The binder covers a surface built from helices and neighbouring loops, where small and hydrophobic side chains lie among polar ones. This surface belongs to the target, a nuclear transport factor 2 family protein from Sciscionella, and the binder is a nanobody. All structures and binding effects here come from computation, not from measurement.

Target sequence: MSNTPNAGQVLRNCVELLEQGQFTEAIERYYADDVVVEHAFGIADPSRWEGKRALLEHLANAGPSTAREFHVRNVVLYEGADPEVAIVEWDTEGVSAVGKPFKAANLLVARVRGGRIVHSRDYHDHLRLAAANDALPGLVEALS

Starting binder: EVQLVESGGGLVQAGGSLRLSCVASGITDKMYFMAWYRQPPGNERDWVATIYGENLRYADSVKGRFTVSRDNAKNTLYLQMNSLEPEDTATYYCWDFQLLIWGQGTLVTVSS

A model of the two together, with the target as the first chain:
Amino acid sequence: MSNTPNAGQVLRNCVELLEQGQFTEAIERYYADDVVVEHAFGIADPSRWEGKRALLEHLANAGPSTAREFHVRNVVLYEGADPEVAIVEWDTEGVSAVGKPFKAANLLVARVRGGRIVHSRDYHDHLRLAAANDALPGLVEALS
Amino acid sequence: EVQLVESGGGLVQAGGSLRLSCVASGITDKMYFMAWYRQPPGNERDWVATIYGENLRYADSVKGRFTVSRDNAKNTLYLQMNSLEPEDTATYYCWDFQLLIWGQGTLVTVSS
Repeated sequence: MSNTPNAGQVLRNCVELLEQGQFTEAIERYYADDVVVEHAFGIADPSRWEGKRALLEHLANAGPSTAREFHVRNVVLYEGADPEVAIVEWDTEGVSAVGKPFKAANLLVARVRGGRIVHSRDYHDHLRLAAANDALPGLVEALS
Repeated sequence: EVQLVESGGGLVQAGGSLRLSCVASGITDKMYFMAWYRQPPGNERDWVATIYGENLRYADSVKGRFTVSRDNAKNTLYLQMNSLEPEDTATYYCWDFQLLIWGQGTLVTVSS
């Protein structure tokens, strides 16, 4: 019988590329063409991307692509009874575009089918990222 | 690659008006959550105004004088500045809260 990798194995392989800074390749290889990605703590529209192309376009233009340093650290993977679902948490560390150091925690909950991520619910620390870019006052005022 | 490019700065006499533009070159976006900041010479960057969906917020120092707006068809954020005072002299920057990027700035100088 063929061994289709479960969610844990897919995420392990995906994270290996992410730790090497190969974000585009990770998405190309391990995300389904019709993937849905949601930012659970998203503060802007859109906070949901339908399709791999939309996701790649967003990531090419997002702040991590403009940071002076950007690293993935401290990856921890969780597997449960459902072989389609896995969770990964990690830290992003670096230096922002304005030269401030940052460390932010991240988590995603992924559903995998056919060896590819078909749904991901991602949790990012938007407050720390705004603060690291000297933009926190505008965020606080908008949400108050 | 998306860049935010501010323009419209210049020298203006007190009481005058300027309109700043911030154009997002590259990807079409709704500019849903954007802000203007300014950095006076020798000082830190101060918040000026935010647009968040349909919600508009302004720093107390510019309320009633400045208006933020956007034109999504042109991928452009605007700052209309009226009744300018010398204290408004600064480099003005736009910021995108979703993409987490700054523009390069446009200098506004208000003379007495």

Numbering runs sequentially along each chain, not by an antibody scheme. Mutations are always in the binder. Each mutant is built on, and compared with, the best design so far, called the working design.

## Mutant 1: Y52N and L100F

Y52, in CDR2, rests on the target's A142 and L143, while L100, in CDR3, touches its L129. Probably, these mutations leave the binder binding more tightly, and both enter the working design.

N52 makes no lasting contact, but F100 reaches the target's I43, H126, L129 and A130. The larger ring plausibly fills this mostly nonpolar patch better, although neither mutation is tested alone.

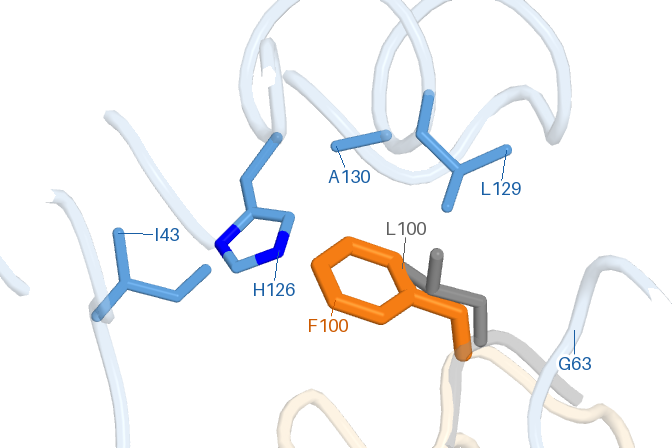
L100F beside the target's I43, H126, L129 and A130, with the old side chain gray, the new one orange and target residues blue. Each close-up shows one of several predicted models, with close polar atoms joined by dashes; only those that persist from model to model count as bonds in the text.

## Mutant 2: L99E and F100T

In CDR3, L99 lies against the target's N61 and shares a backbone hydrogen bond with its G63. F100 occupies the patch around the target's L129. With L99E and F100T, the predicted hold loosens greatly, and the pair is dropped.

The binder cannot be placed reliably, so its new contacts are unknown. Trading adjacent hydrophobic residues for a charge and a short polar group may sacrifice too much packing.

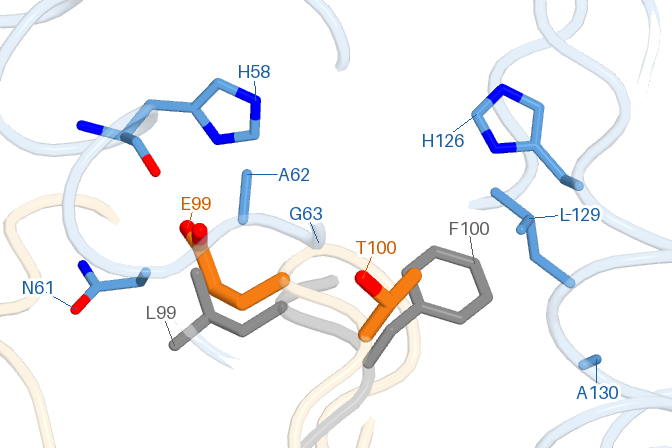
L99E and F100T near the target's N61, G63, H126 and L129.

## Mutant 3: W95L and F100Q

W95, in CDR3, covers the target's N133 and A135, and F100 sits by its H126 and L129. The change is predicted to hurt binding badly, so the working design stays.

No dependable arrangement of the complex emerges. Losing both aromatic faces is a plausible cause, but their shares cannot be separated.

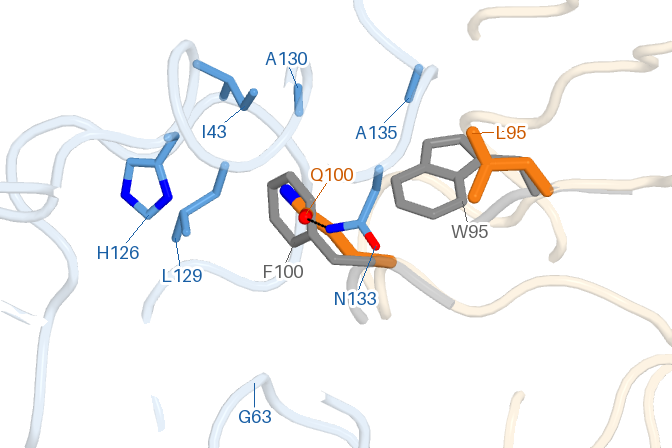
W95L and F100Q with the target's H126, L129, N133 and A135.

## Mutant 4: F33M, N55I and F97S

F33, in CDR1, meets the target's I43, A44, L139 and A142. F97, in CDR3, meets its I43, G138 and L139, while N55, in CDR2, has no steady partner. After these mutations, the predicted affinity is far lower, and none is kept.

The binding geometry is uncertain. Serine in place of a ring is the most drastic loss of bulk and could leave a hollow, though the other mutations may contribute.

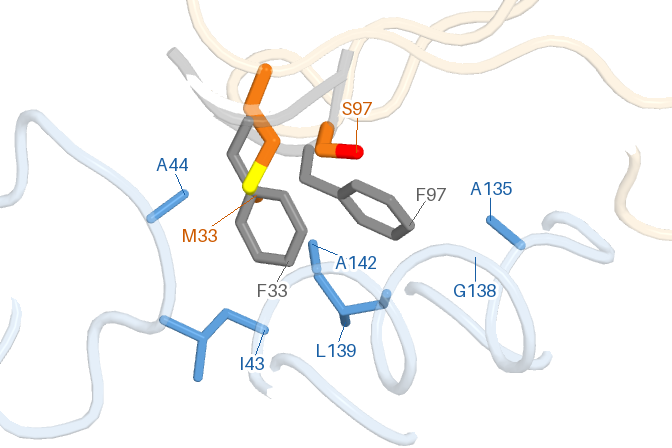
F33M and F97S beside the target's I43, A44, G138, L139 and A142.

## Mutant 5: D29Y, Q98R and F100G

D29, in CDR1, touches the target's P46. Q98, in CDR3, lies on the target's A44 and P46 and hydrogen-bonds to the backbone of its D45 and P46. F100 covers the target's L129 patch. Probably, the mutations leave the binder binding much less tightly, and they are discarded.

Y29 finds no stable partner, R98 keeps the packing without the hydrogen bonds, and G100 only grazes the target's T66. The binder's L99 also loses its backbone bond. These losses probably add up, with nothing to offset them.

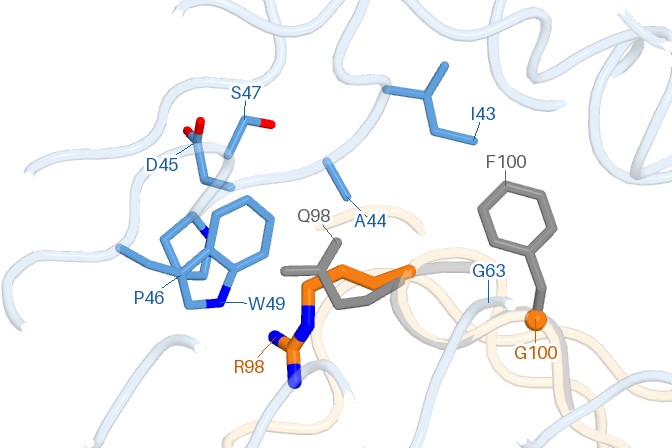
Q98R and F100G with the target's I43, A44, D45 and P46.

## Mutant 6: D29E and F97L

D29 rests on the target's P46, and F97 on its I43, G138 and L139. With D29E and F97L, the modelled hold loosens sharply, so neither is carried forward.

The complex has no trustworthy placement. Leucine is still hydrophobic, so position 97 may need the size and flatness of a ring, although D29E clouds that reading.

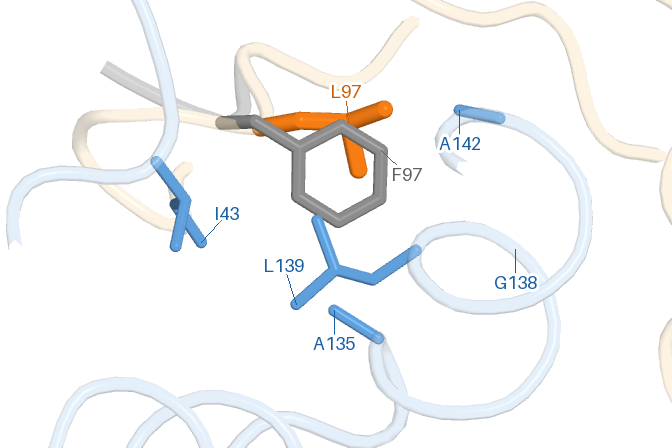
F97L beside the target's I43, G138 and L139.

## Mutant 7: F97Y

This mutation adds just a hydroxyl to the ring lying on the target's I43, G138 and L139. The F97Y change is predicted to help binding, and it joins the working design.

Y97 keeps that packing, extends it to the target's A135, and hydrogen-bonds to the backbone of the target's A135 and L139. Because the mutation stands alone, the gain belongs to it. Tyrosine likely suits a site that offers backbone polar groups beside nonpolar surface.

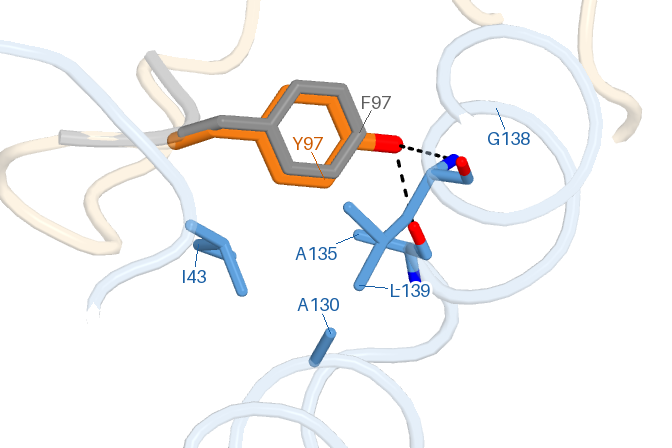
F97Y with the target's I43, A135, G138 and L139.

## Mutant 8: R57V

R57, in CDR2, lies along the target's E141 and hydrogen-bonds to the backbone of its E141 and S144. After R57V, the predicted affinity is about the same, and arginine stays.

V57 touches the target's E141 and A142. The binder's F33, T50 and N55 also gain contacts with the target's A142 or L143, which may compensate for the lost bonds.

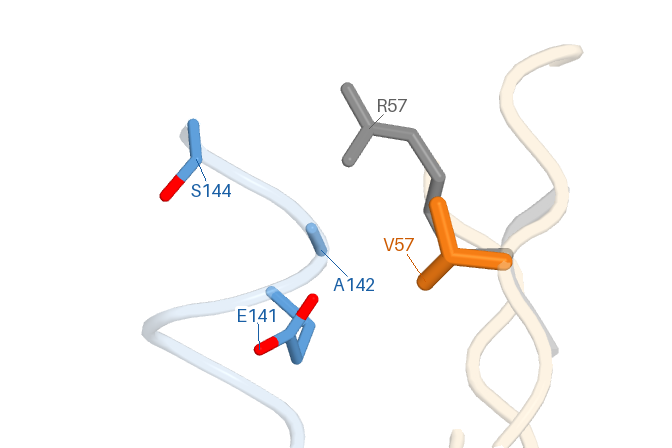
R57V near the target's E141, A142 and S144.

## Mutant 9: D29E, Y32E and Q98G

In CDR1, D29 now has no steady contact, and Y32 leans on the target's D45. Q98 touches the target's A44 and bonds to the backbone of its P46. Probably, these mutations leave the binder binding more tightly, and all three enter the working design.

E32 and G98 hardly reach the target. E29, however, packs against the target's P46 and H58 and hydrogen-bonds to its W49 and H58, while the binder's N55 gains a bond to the target's A142 backbone. Glutamate's extra length may help, perhaps with room opened by glycine. D29E also appears in mutant 6, so it does not ensure a gain.

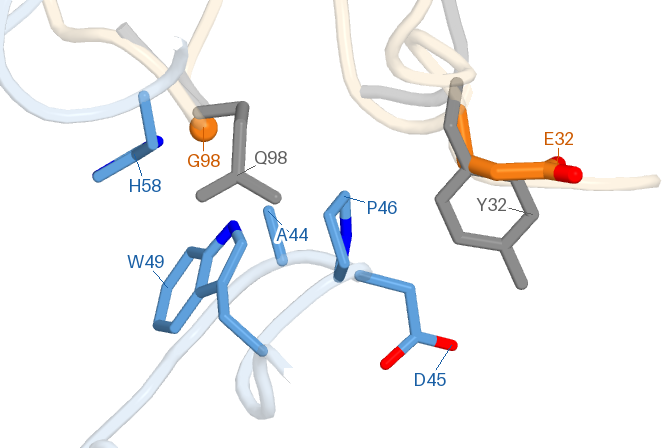
Q98G and Y32E with the target's A44, D45, P46, W49 and H58.

## Mutant 10: G26S, F33R and L99G

G26, in CDR1, brushes the target's N61. F33 covers its I43, A44, L139 and A142, and L99 its N61 and A62. With these mutations, the predicted hold loosens greatly, and they are set aside.

S26 remains peripheral, and G99 bonds through its backbone to the target's T66. R33 bonds to the target's I43 backbone but leaves its L139. Despite gains in CDR2, the binder's T28 and E29 lose hydrogen bonds to the target's E57 and W49, respectively. A charge in a nonpolar site and the missing leucine could both be costly.

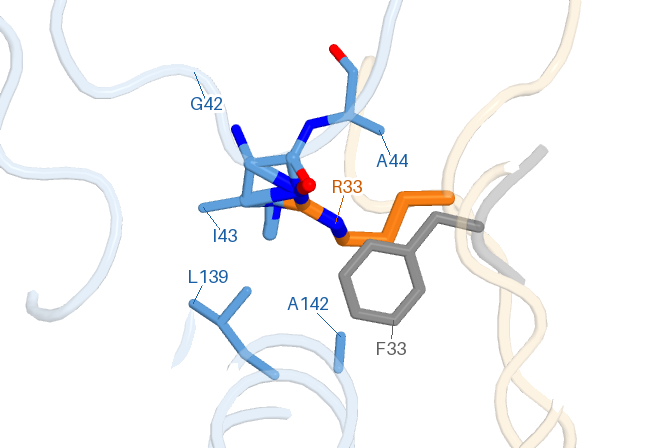
F33R beside the target's I43, A44, L139 and A142.

## Mutant 11: F33M

Here only the ring spanning the target's I43, A44, L139 and A142 is replaced. The F33M change is predicted to be roughly neutral for binding, and F33 is retained.

M33 still touches the target's L139 and A142, and the binder's E32 and T50 pick up contacts. A ring seems dispensable here, which points toward the other mutations in mutant 4, although the background differs.

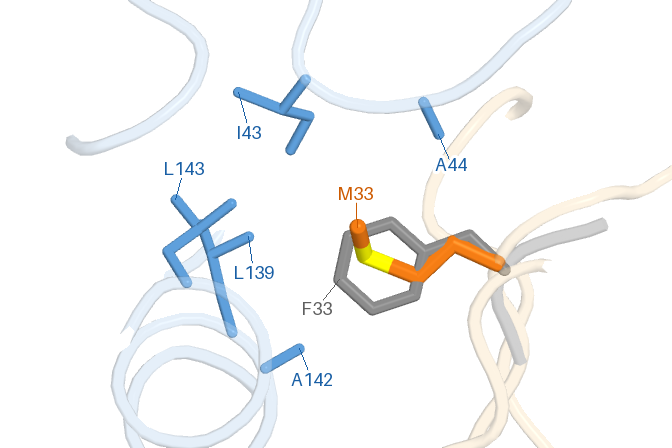
F33M with the target's I43, A44, L139 and A142.

## Mutant 12: Y97S and L99D

Y97 packs and hydrogen-bonds around the target's A135 and L139, while L99 lies on its N61 and A62. After Y97S and L99D, the expected affinity is much lower, and both are rejected.

The binder's position is unresolved. As in mutants 4 and 6, the loss accompanies removal of the ring at 97, though the new charge at 99 may also matter.

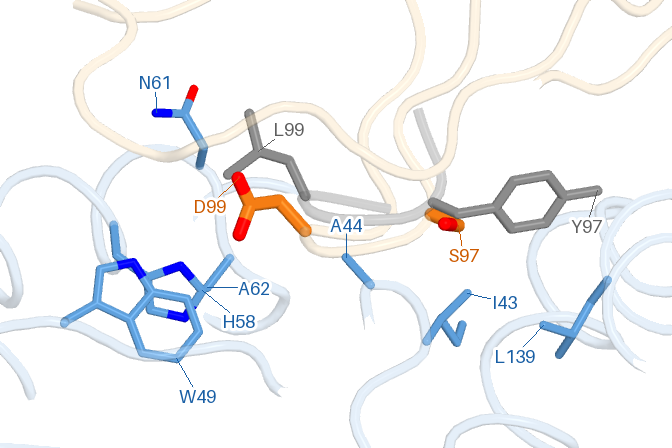
Y97S and L99D near the target's I43, N61, A62 and L139.

## Mutant 13: R57K, L99F and F100G

R57 contacts the target's E141, L99 its N61 and A62, and F100 its I43, H126, L129 and A130. Probably, the mutations leave the binder binding about as tightly, and the working design stays.

K57 behaves much like arginine, F99 packs on the target's H58 and N61, and G100 merely skims its T66. Unlike mutant 5, this one tolerates glycine at 100. The ring at 99 may compensate, or the intervening mutations may make F100 less important.

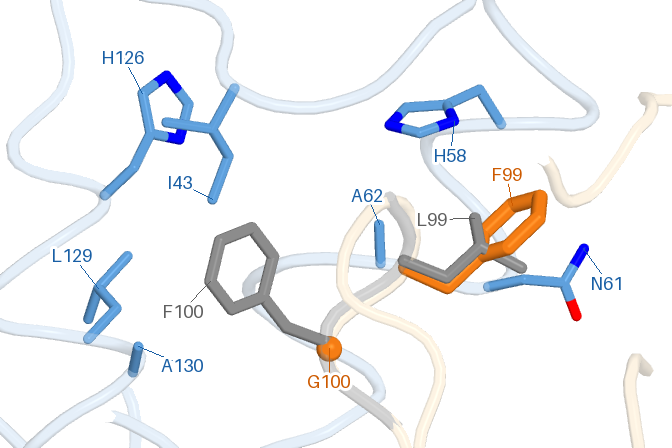
L99F and F100G with the target's H58, N61, H126 and L129.

## Mutant 14: W95E

W95 lays its broad indole ring over the target's N133 and A135. With W95E, the predicted hold loosens drastically, so tryptophan remains.

No convincing bound arrangement is found. This single mutation shows that position 95 matters, likely because a smaller, charged side chain cannot replace the ring's packing. Mutant 3 fits that view.

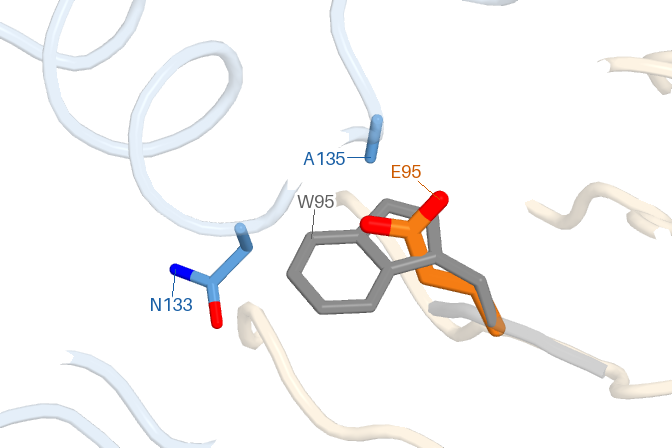
W95E, laid onto the earlier design's pose, beside the target's N133 and A135.

## Mutant 15: F33S

F33 bridges the target's I43 and A44 to its L139 and A142. The F33S change is computed to be about neutral for binding and is not adopted.

S33 stays against the target's I43 and A44 and hydrogen-bonds to the latter's backbone. The binder's T50 gains contacts with the target's G138 and A142, while others shift or disappear. Neighbours apparently make up for the lost bulk.

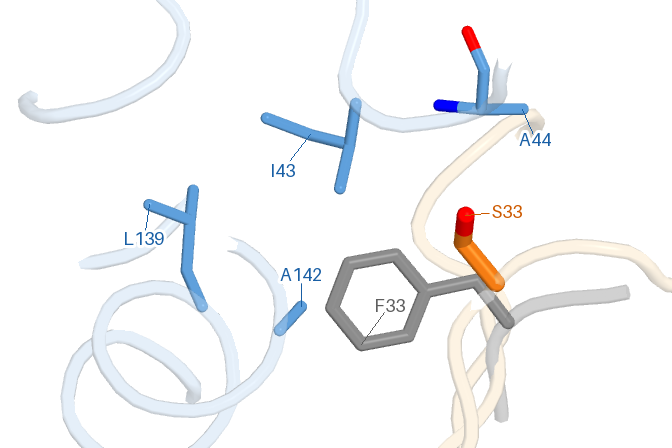
F33S near the target's I43, A44, L139 and A142.

## What this target wants

The best design is mutant 9, carrying D29E, Y32E, Y52N, F97Y, Q98G and L100F. Its predicted binding is far better than the starting binder's, and its interface is modelled with confidence.

Final binder: EVQLVESGGGLVQAGGSLRLSCVASGITEKMEFMAWYRQPPGNERDWVATINGENLRYADSVKGRFTVSRDNAKNTLYLQMNSLEPEDTATYYCWDYGLFIWGQGTLVTVSS

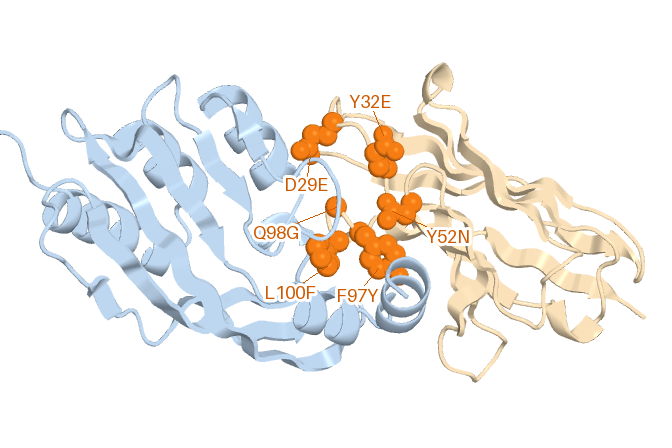
The final complex, with the target pale blue, the binder pale orange and the side chains that differ from the start as orange spheres.

The predictions favor an aromatic CDR3. The clearest cases are W95, over the target's N133 and A135, and Y97, which adds backbone hydrogen bonds to its packing near the target's L139. They also favor a large hydrophobic residue at 99 or 100, with F100 fitting the target's L129 patch. E29 suits the target's W49 and H58, though its benefit is seen only alongside E32 and G98. The binder's framework residues Y37, W47 and W102 also cover the target around A135 and G138, but are never varied.

Position 33 tolerates phenylalanine, methionine or serine, and position 57 arginine, valine or lysine. The predictions argue against glutamate at 95 and, on evidence from combined mutations, against losing the ring at 97, placing arginine at 33, or putting an acid at 99.